Designing a minibinder for a bacterial 5'-nucleotidase domain

The target is a bacterial 5'-nucleotidase C-terminal domain-containing protein, and the sequence used here may cover just one domain. Its binding site consists largely of loops, with some helix and strand, and mixes hydrophobic patches with charged side chains.

Target sequence: AYIYKFANTLIGVHITGENLLKYMEWSYQFYNQLQPGDLTISFNENIRGYNFDMFSGVKYQVDVTKPAGSRIINPTINNKPIDPKAVYKLAINNYRFGTLSTTLKLVTDANRYYNSYDELQDNGQIRDLIIKYITEEKGGKVTPELEGNWEIINYDFKNPLLEKLREKLKEGSIKIPTSKDGRTLNVKSIKE

Starting binder, 63 residues: MYVIIVQAFNDDESLELVKNDDGTWTLFVKTKDGTSSFTAENFPEAMREFHIESEAIRDRLEE

Folding the sequences together gives this model.
């Protein structure tokens, strides 16, 4: 059975700056809010990684000390602050389009200006799209490339306790937190 | 080496993201078969690899 060979389609949507920021904030709810005394960065155990997106074509900072919804700082496109009322072009796959349109209600079908599936005029074009998708997804895993366009702020990456933590983990003197069901990927920061 | 993120799935499988003194980032992937690593020039690249590995492990465990 062909279960996991589902081809993602490329969809272009027009989105306001305000709604793009809401999308970005939805993605970065993935992080647990960093609290005083937390040493390591940790993730919300209830959110799978496929519901975390990174954004290319925009430079931004992520303040992990803030509650979800308030974390995207100084976002710029082409060195200009994102204008909440301006309209931007966003490229996403079909699964994410469903998220933005149905779950978050940030775009509609009317905002879609490109769908790679619709570019096919006959069977050959459908086949060419599938080949292009496989090439871009399988042969060129990093396109477009993330070029260091975002960073976490208000976190001390050079805390001396983090340097010693690797030794303690090797010794087994610190146990890595897990969820109660043993299936959660990262539930709590290691404390000082 | 500064340990930034640690994620345990079970006694034998974990991920560890570190910041190196030279400013690069290394992801250590521990499994029952041993430890492998991936080093990236910037944090977003390291985080992408982190999530790929994390989701692969979780998918296998949730069969």
């Amino acid at each position: 059975a062909y279960i996991y060979k589902f081809a993602n389609t490329l969809i272009g949507v027009h989105i306001t700056g305000e709604n793009l920021l809401k999308y970005m904030e939805w993605s970065y709810q993935f992080y647990n809010q960093l609290q005083p005394g937390d040493l390591t960065i940790s993730f919300n155990e209830n959110i799978r990684g496929y519901n975390f997106d990174m954004f290319s074509g925009v430079k931004y900072q992520v303040d992990v000390t803030k509650p979800a919804g308030s974390r995207i700082i100084n976002p710029t496109i082409n060195n200009k602050p994102i204008d909440p009322k301006a309209v931007y072009k966003l490229a996403i796959n079909n699964y994410r389009f469903g998220t933005l349109s149905t779950t978050l209600k940030l775009v509609t079908d009317a905002n879609r200006y490109y769908n790679s599936y619709d570019e096919l005029q006959d069977n050959g074009q459908i086949r060419d799209l599938i080949i292009k998708y496989i090439t871009e997804e399988k042969g060129g895993k990093v396109t477009p490339e993330l070029e260091g366009n975002w960073e976490i702020i208000n976190y001390d990456f050079k805390n001396p306790l983090l340097e010693k933590l690797r030794e303690k983990l090797k010794e087994g003197s610190i146990k890595i937190p897990t969820s109660k069901d043993g299936r959660t990927l990262n539930v709590k920061s290691i404390k000082e | 080496m500064y340990v930034i993120i640690v994620q345990a799935f079970n006694d034998d499988e974990s991920l560890e993201l570190v910041k190196n003194d030279d400013g690069t980032w290394t992801l250590f992937v521990k499994t029952k078969d041993g430890t492998s690593s991936f080093t990236a020039e910037n944090f977003p690249e390291a985080m992408r690899e982190f999530h790929i590995e994390s989701e692969a492990i979780r998918d296998r465990l949730e069969e």

The binder's first strand forms backbone hydrogen bonds with target I41 and L162, while its helix runs from target W150 past target F43 to target R48. All structures and effects on binding described here come from computation, not experiment. Each mutant is built on the best design so far, called the template.

1. Do V3L, A8G and E45Q compromise binding? No, they are predicted to strengthen it. On the first strand, L3 keeps valine's backbone hydrogen bond to target L162 and its contacts with L165 and R166. G8 only grazes target I176, where alanine rested, and Q45 in the helix gives up a faint contact with target L146. The larger leucine may fit better, but the contacts single out no edit. All three are carried forward in the new template.

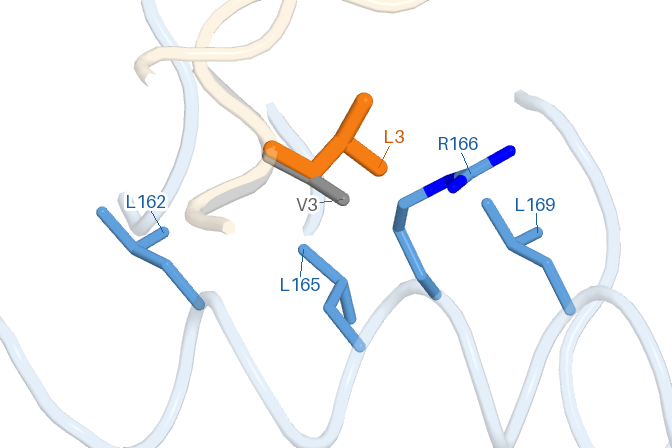
V3L beside target L162, L165, R166 and L169, with the old side chain gray, the new one orange and target residues blue. Dashes in these pictures mark polar contacts in a single prediction; only those that persist from model to model count as bonds in the text.

2. True or false: N42K with Q45E makes a weaker binder? False, predicted binding hardly shifts. In the loop before the helix, lysine keeps asparagine's contact with target G148 and also reaches E147, while binder E45 brushes target L146. Lysine near glutamate looks attractive, but no salt bridge appears. The template stays.

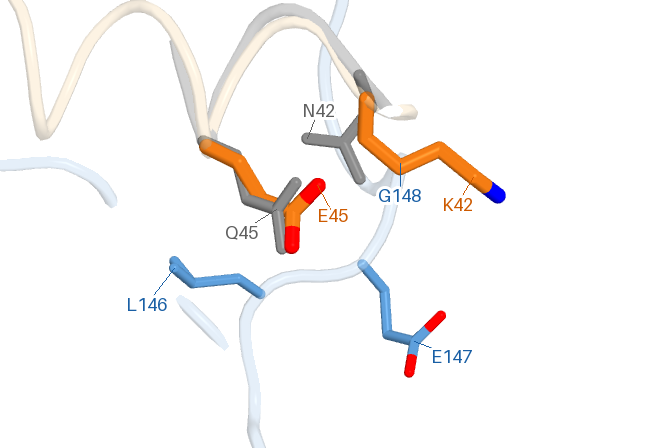
N42K and Q45E with target L146, E147 and G148.

3. After I4L, F43M and M47F, how well does the binder bind? Far less well, the prediction says. In the template, strand residue I4 hydrogen-bonds to the backbone of target I41 and nestles against Y155 and F157. In the helix, binder F43 meets target W150 and I152, and binder M47 meets target F43. The mutant cannot be placed reliably, so its contacts are unknown. All three replacements are hydrophobic, which suggests that shape matters too.

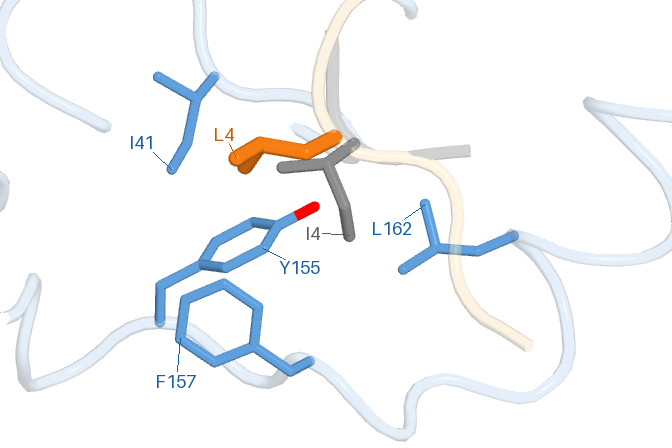
I4L among target I41, Y155, F157 and L162.

4. How should the N42K, F50L, D59E mutant rank against the template? Far below it in predicted binding. K42 again adds target E147, but in the helix L50 loses target F43 and E59 loses aspartate's salt bridge to target R48. Binder H51 also parts from target F43. Since N42K is tolerated in mutant 2, the helix edits are the likelier cause.

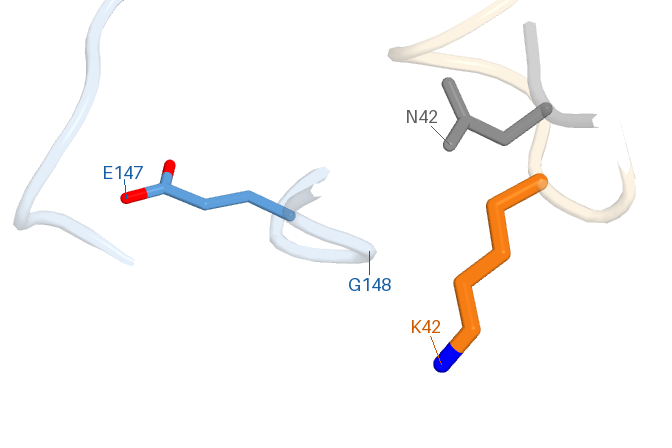
N42K next to target E147 and G148.

5. Judge V6L with F9W: does binding drop? Yes, modelled binding drops sharply. Position 6 trades target I176 and I190 for L169 and a backbone hydrogen bond to N186. W9 leaves target L185 and only skims I176, and binder Y2 loses target N159, L162 and E163. The added bulk may unseat the first strand.

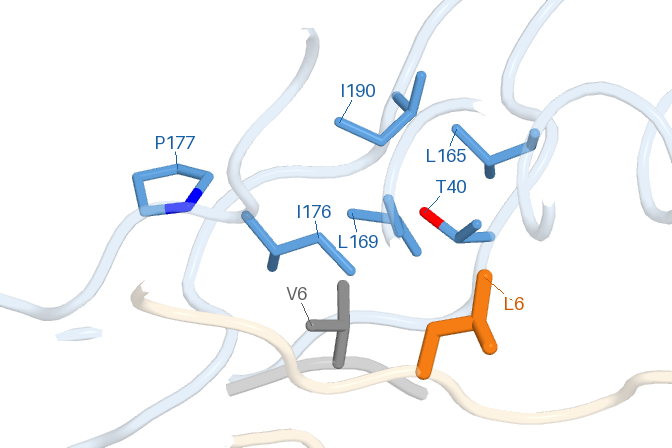
V6L amid target L165, L169, I176 and I190.

6. Do V18Q and S54L compromise binding? Yes, it is predicted to weaken. Position 18, on the second strand, only brushes target R166 either way. In the helix, L54 swaps serine's faint touch on target L185 for contact with target F43, and binder R48 gains target M54. However, binder H51 loses target F43 and binder V6 loses target I176, so the new packing may come at the expense of the old.

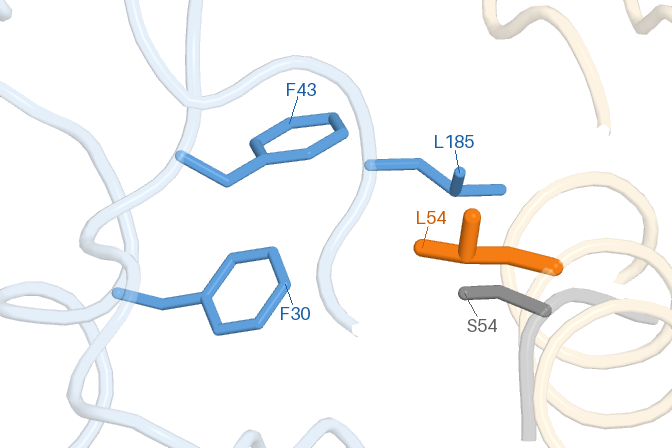
S54L with target F30, F43 and L185.

7. True or false: S14L with P44F weakens binding? True, and the predicted loss is large. In the template, S14 on the second strand scarcely reaches target I176, whereas P44, near the start of the helix, sits against target G148 and W150. No dependable placement emerges for the mutant. A phenyl ring may not fit where compact proline does, though S14L could contribute.

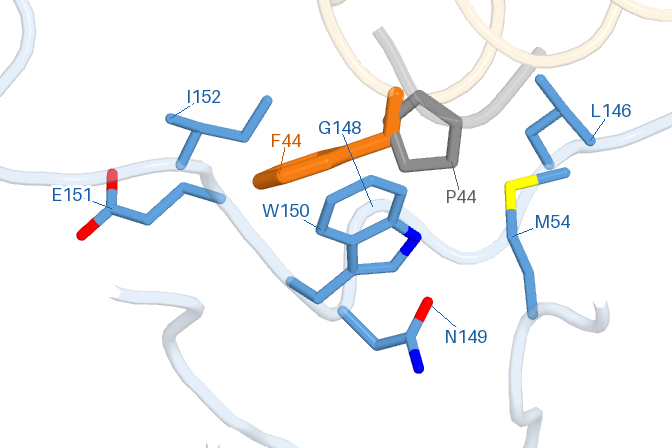
P44F near target G148, N149, W150 and I152.

8. After V18T, P44N and E62D, how well does the binder bind? It is expected to bind much less well. T18 stays marginal to target R166, and D62 keeps the salt bridge to target R48. N44 gives up target G148 but stays against W150 and hydrogen-bonds to it and N149. Elsewhere, binder V6 gains target L169, while Y2 loses target F157 and H51 loses target F43. New hydrogen bonds apparently need not repay lost packing.

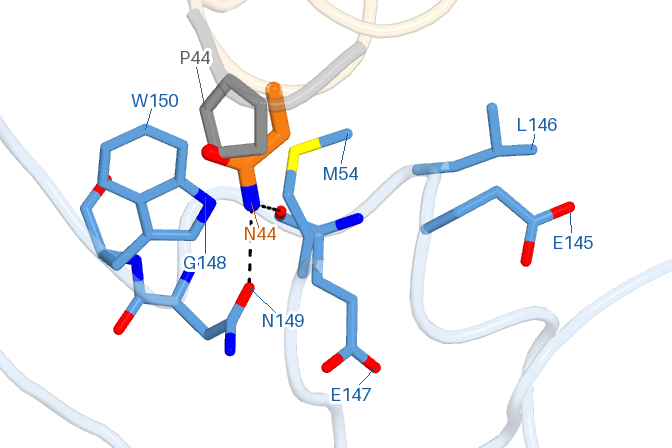
P44N alongside target G148, N149 and W150.

9. Where does the F9Y, F50L mutant rank against the template? Far below it in computed binding. Y9 leaves target L185 for a glancing contact with T178, and L50 hardly reaches target F43. The binder shifts, gaining contacts that include a salt bridge from D11 to target K175, but losing others, including the backbone bond from I4 to target I41. Both mutants containing F50L fare badly, hinting that the ring matters, although neither isolates it.

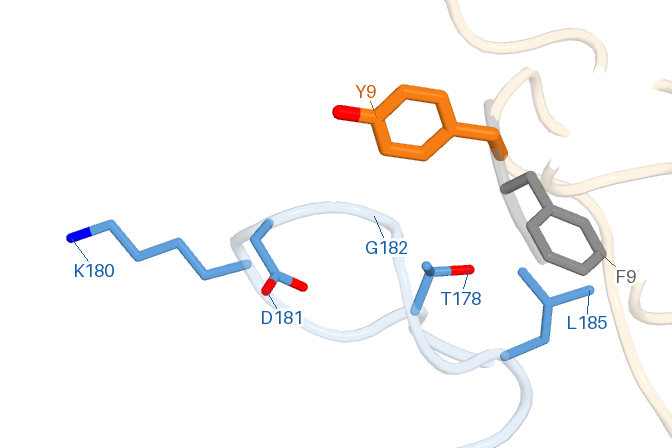
F9Y with target T178, G182 and L185.

10. Judge the reversions L3V and Q45E: does binding drop? Yes, predicted binding falls. V3 keeps leucine's contacts and even adds target L169, while E45 regains a light touch on target L146, so the contacts do not explain the result. Because Q45E is tolerated in mutant 2, a preference for leucine at position 3 is a reasonable inference.

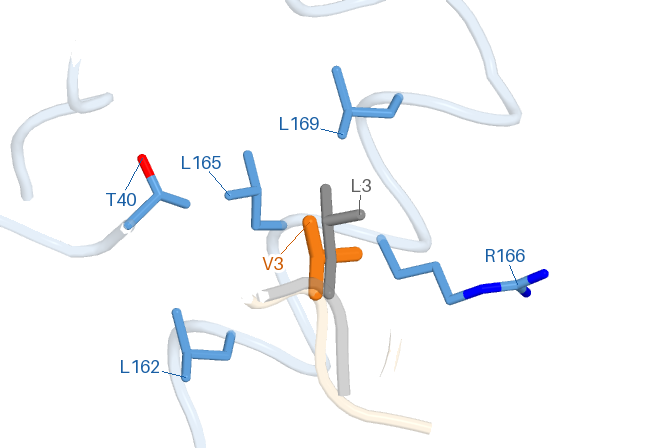
L3V beside target L162, L165, R166 and L169.

11. Do F9H, F28Y and Q45H compromise binding? Yes, severely, according to the prediction. H9 retains target L185 and adds G182. Position 28, on the third strand, still just grazes target R166, and H45 now brushes target L146. The helix gains contacts with target M54, R183 and T184, but binder Y2 loses target E163 and I4 loses its backbone bond to target I41. A loosened first strand may outweigh the gains.

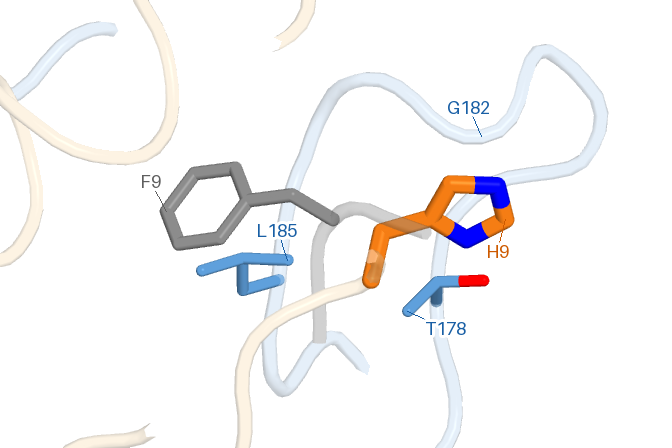
F9H near target T178, G182 and L185.

12. True or false: I5V, P44M and S54N make a weaker binder? True, a far weaker one as modelled. The shorter V5 keeps target F43 but loses I41, M44 moves from target G148 and W150 to I152, and N54 finds no lasting partner. The binder shifts, and its N42 leaves target G148. This is another poor result without P44, though again with other edits present.

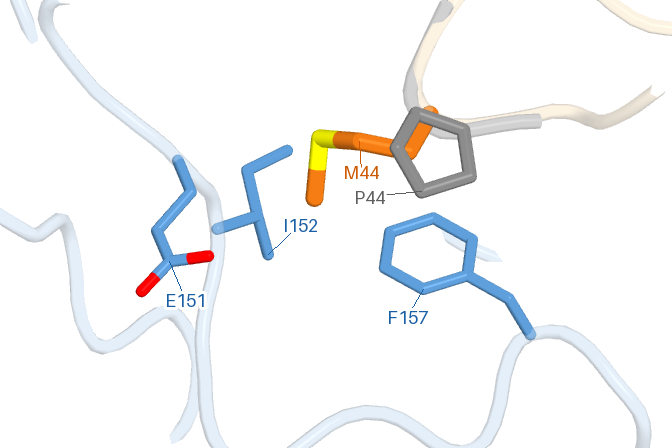
P44M with target E151, I152 and F157, the old binder superimposed on the new pose.

13. After Q7I and H51L, how well does the binder bind? Better than before, by prediction. On the first strand, I7 keeps glutamine's contacts with target L185 and V187 and adds target F43 and N186. In the helix, L51 stays against target F30 and F52 but lets go of target F43. Nonpolar side chains plausibly suit this greasy patch, and isoleucine favors strands, but the credit cannot be divided. Both edits join the template.

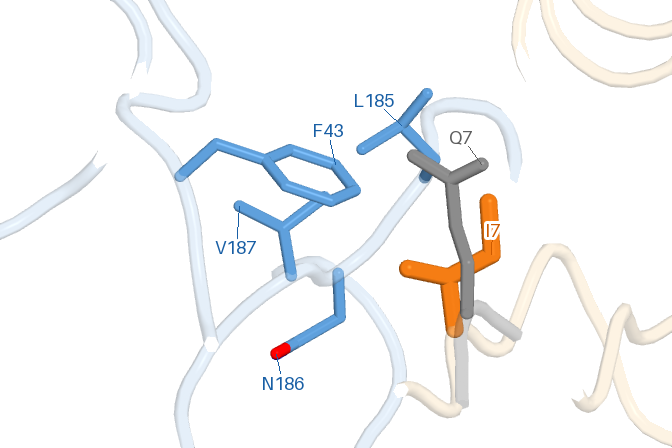
Q7I among target F43, L185, N186 and V187.

14. How should I4D, P44Q and F50Y rank against this new template? Far below it in predicted binding. The edits change the partners of target I41, Y155 and F157 (position 4), G148 and W150 (position 44), and F43 (position 50). The mutant's placement is too uncertain to give new contacts. Each edit adds polarity to hydrophobic packing, and burying aspartate's charge would probably be especially costly.

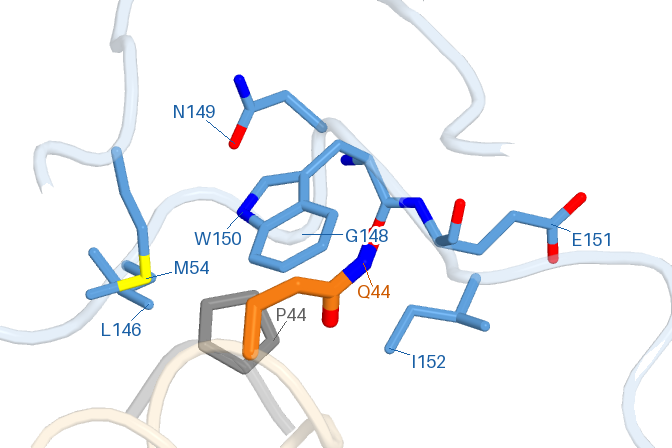
P44Q near target G148, N149, W150 and I152.

15. Judge N42K with M47Q: does binding drop? No, it is predicted to hold steady. K42 contacts target G148 as asparagine does. In the helix, Q47 keeps methionine's contact with target M54, adds target F43 and hydrogen-bonds to target Y31. That bond may only offset the cost of taking an amide out of water. The template stays.

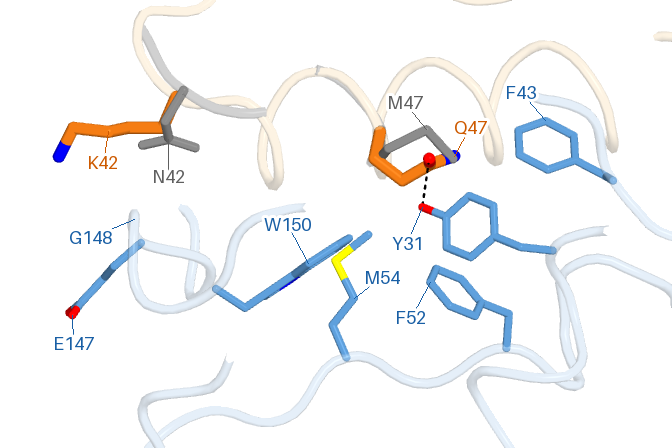
M47Q and N42K with target Y31, F43, M54 and G148.

The best design is mutant 13, which carries V3L, Q7I, A8G, E45Q and H51L. Its interface is confidently modelled, and it is predicted to bind better than the start.

Final sequence: MYLIIVIGFNDDESLELVKNDDGTWTLFVKTKDGTSSFTAENFPQAMREFLIESEAIRDRLEE

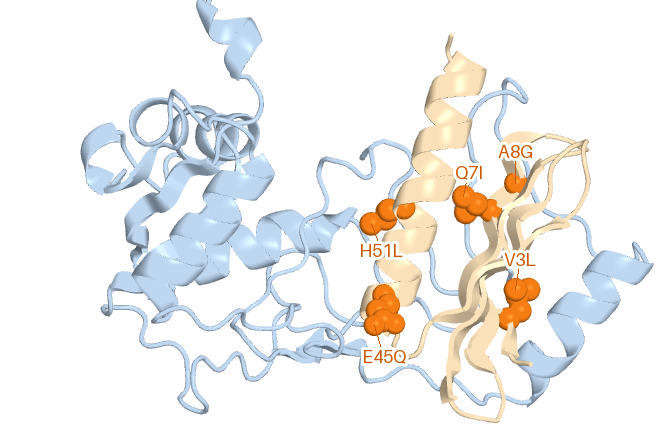
The whole final complex, with the target pale blue, the binder pale orange and side chains that differ from the start as orange spheres.

Against this target, the predictions favor a first strand held by backbone hydrogen bonds from binder L3, I4 and G8 to target L162, I41 and N186, respectively. Its side chains are closely fitting and hydrophobic: aliphatic at positions 3 to 7, flanked by aromatic Y2 and F9.

Along the helix, they favor binder F43 and compact P44 against target W150, aromatic F50 against target F43, and nonpolar L51 against target F30 and F52. Acidic E55, D59 and E62 pair with target R48. Binder positions 42 and 47 tolerate lysine and glutamine, respectively.

Because the edits come in groups, advice on single positions remains inference. Still, the predictions argue against extra bulk at binder positions 6 and 9, replacing I4, P44 or F50, and gaining new contacts at the cost of the first strand's backbone pairing.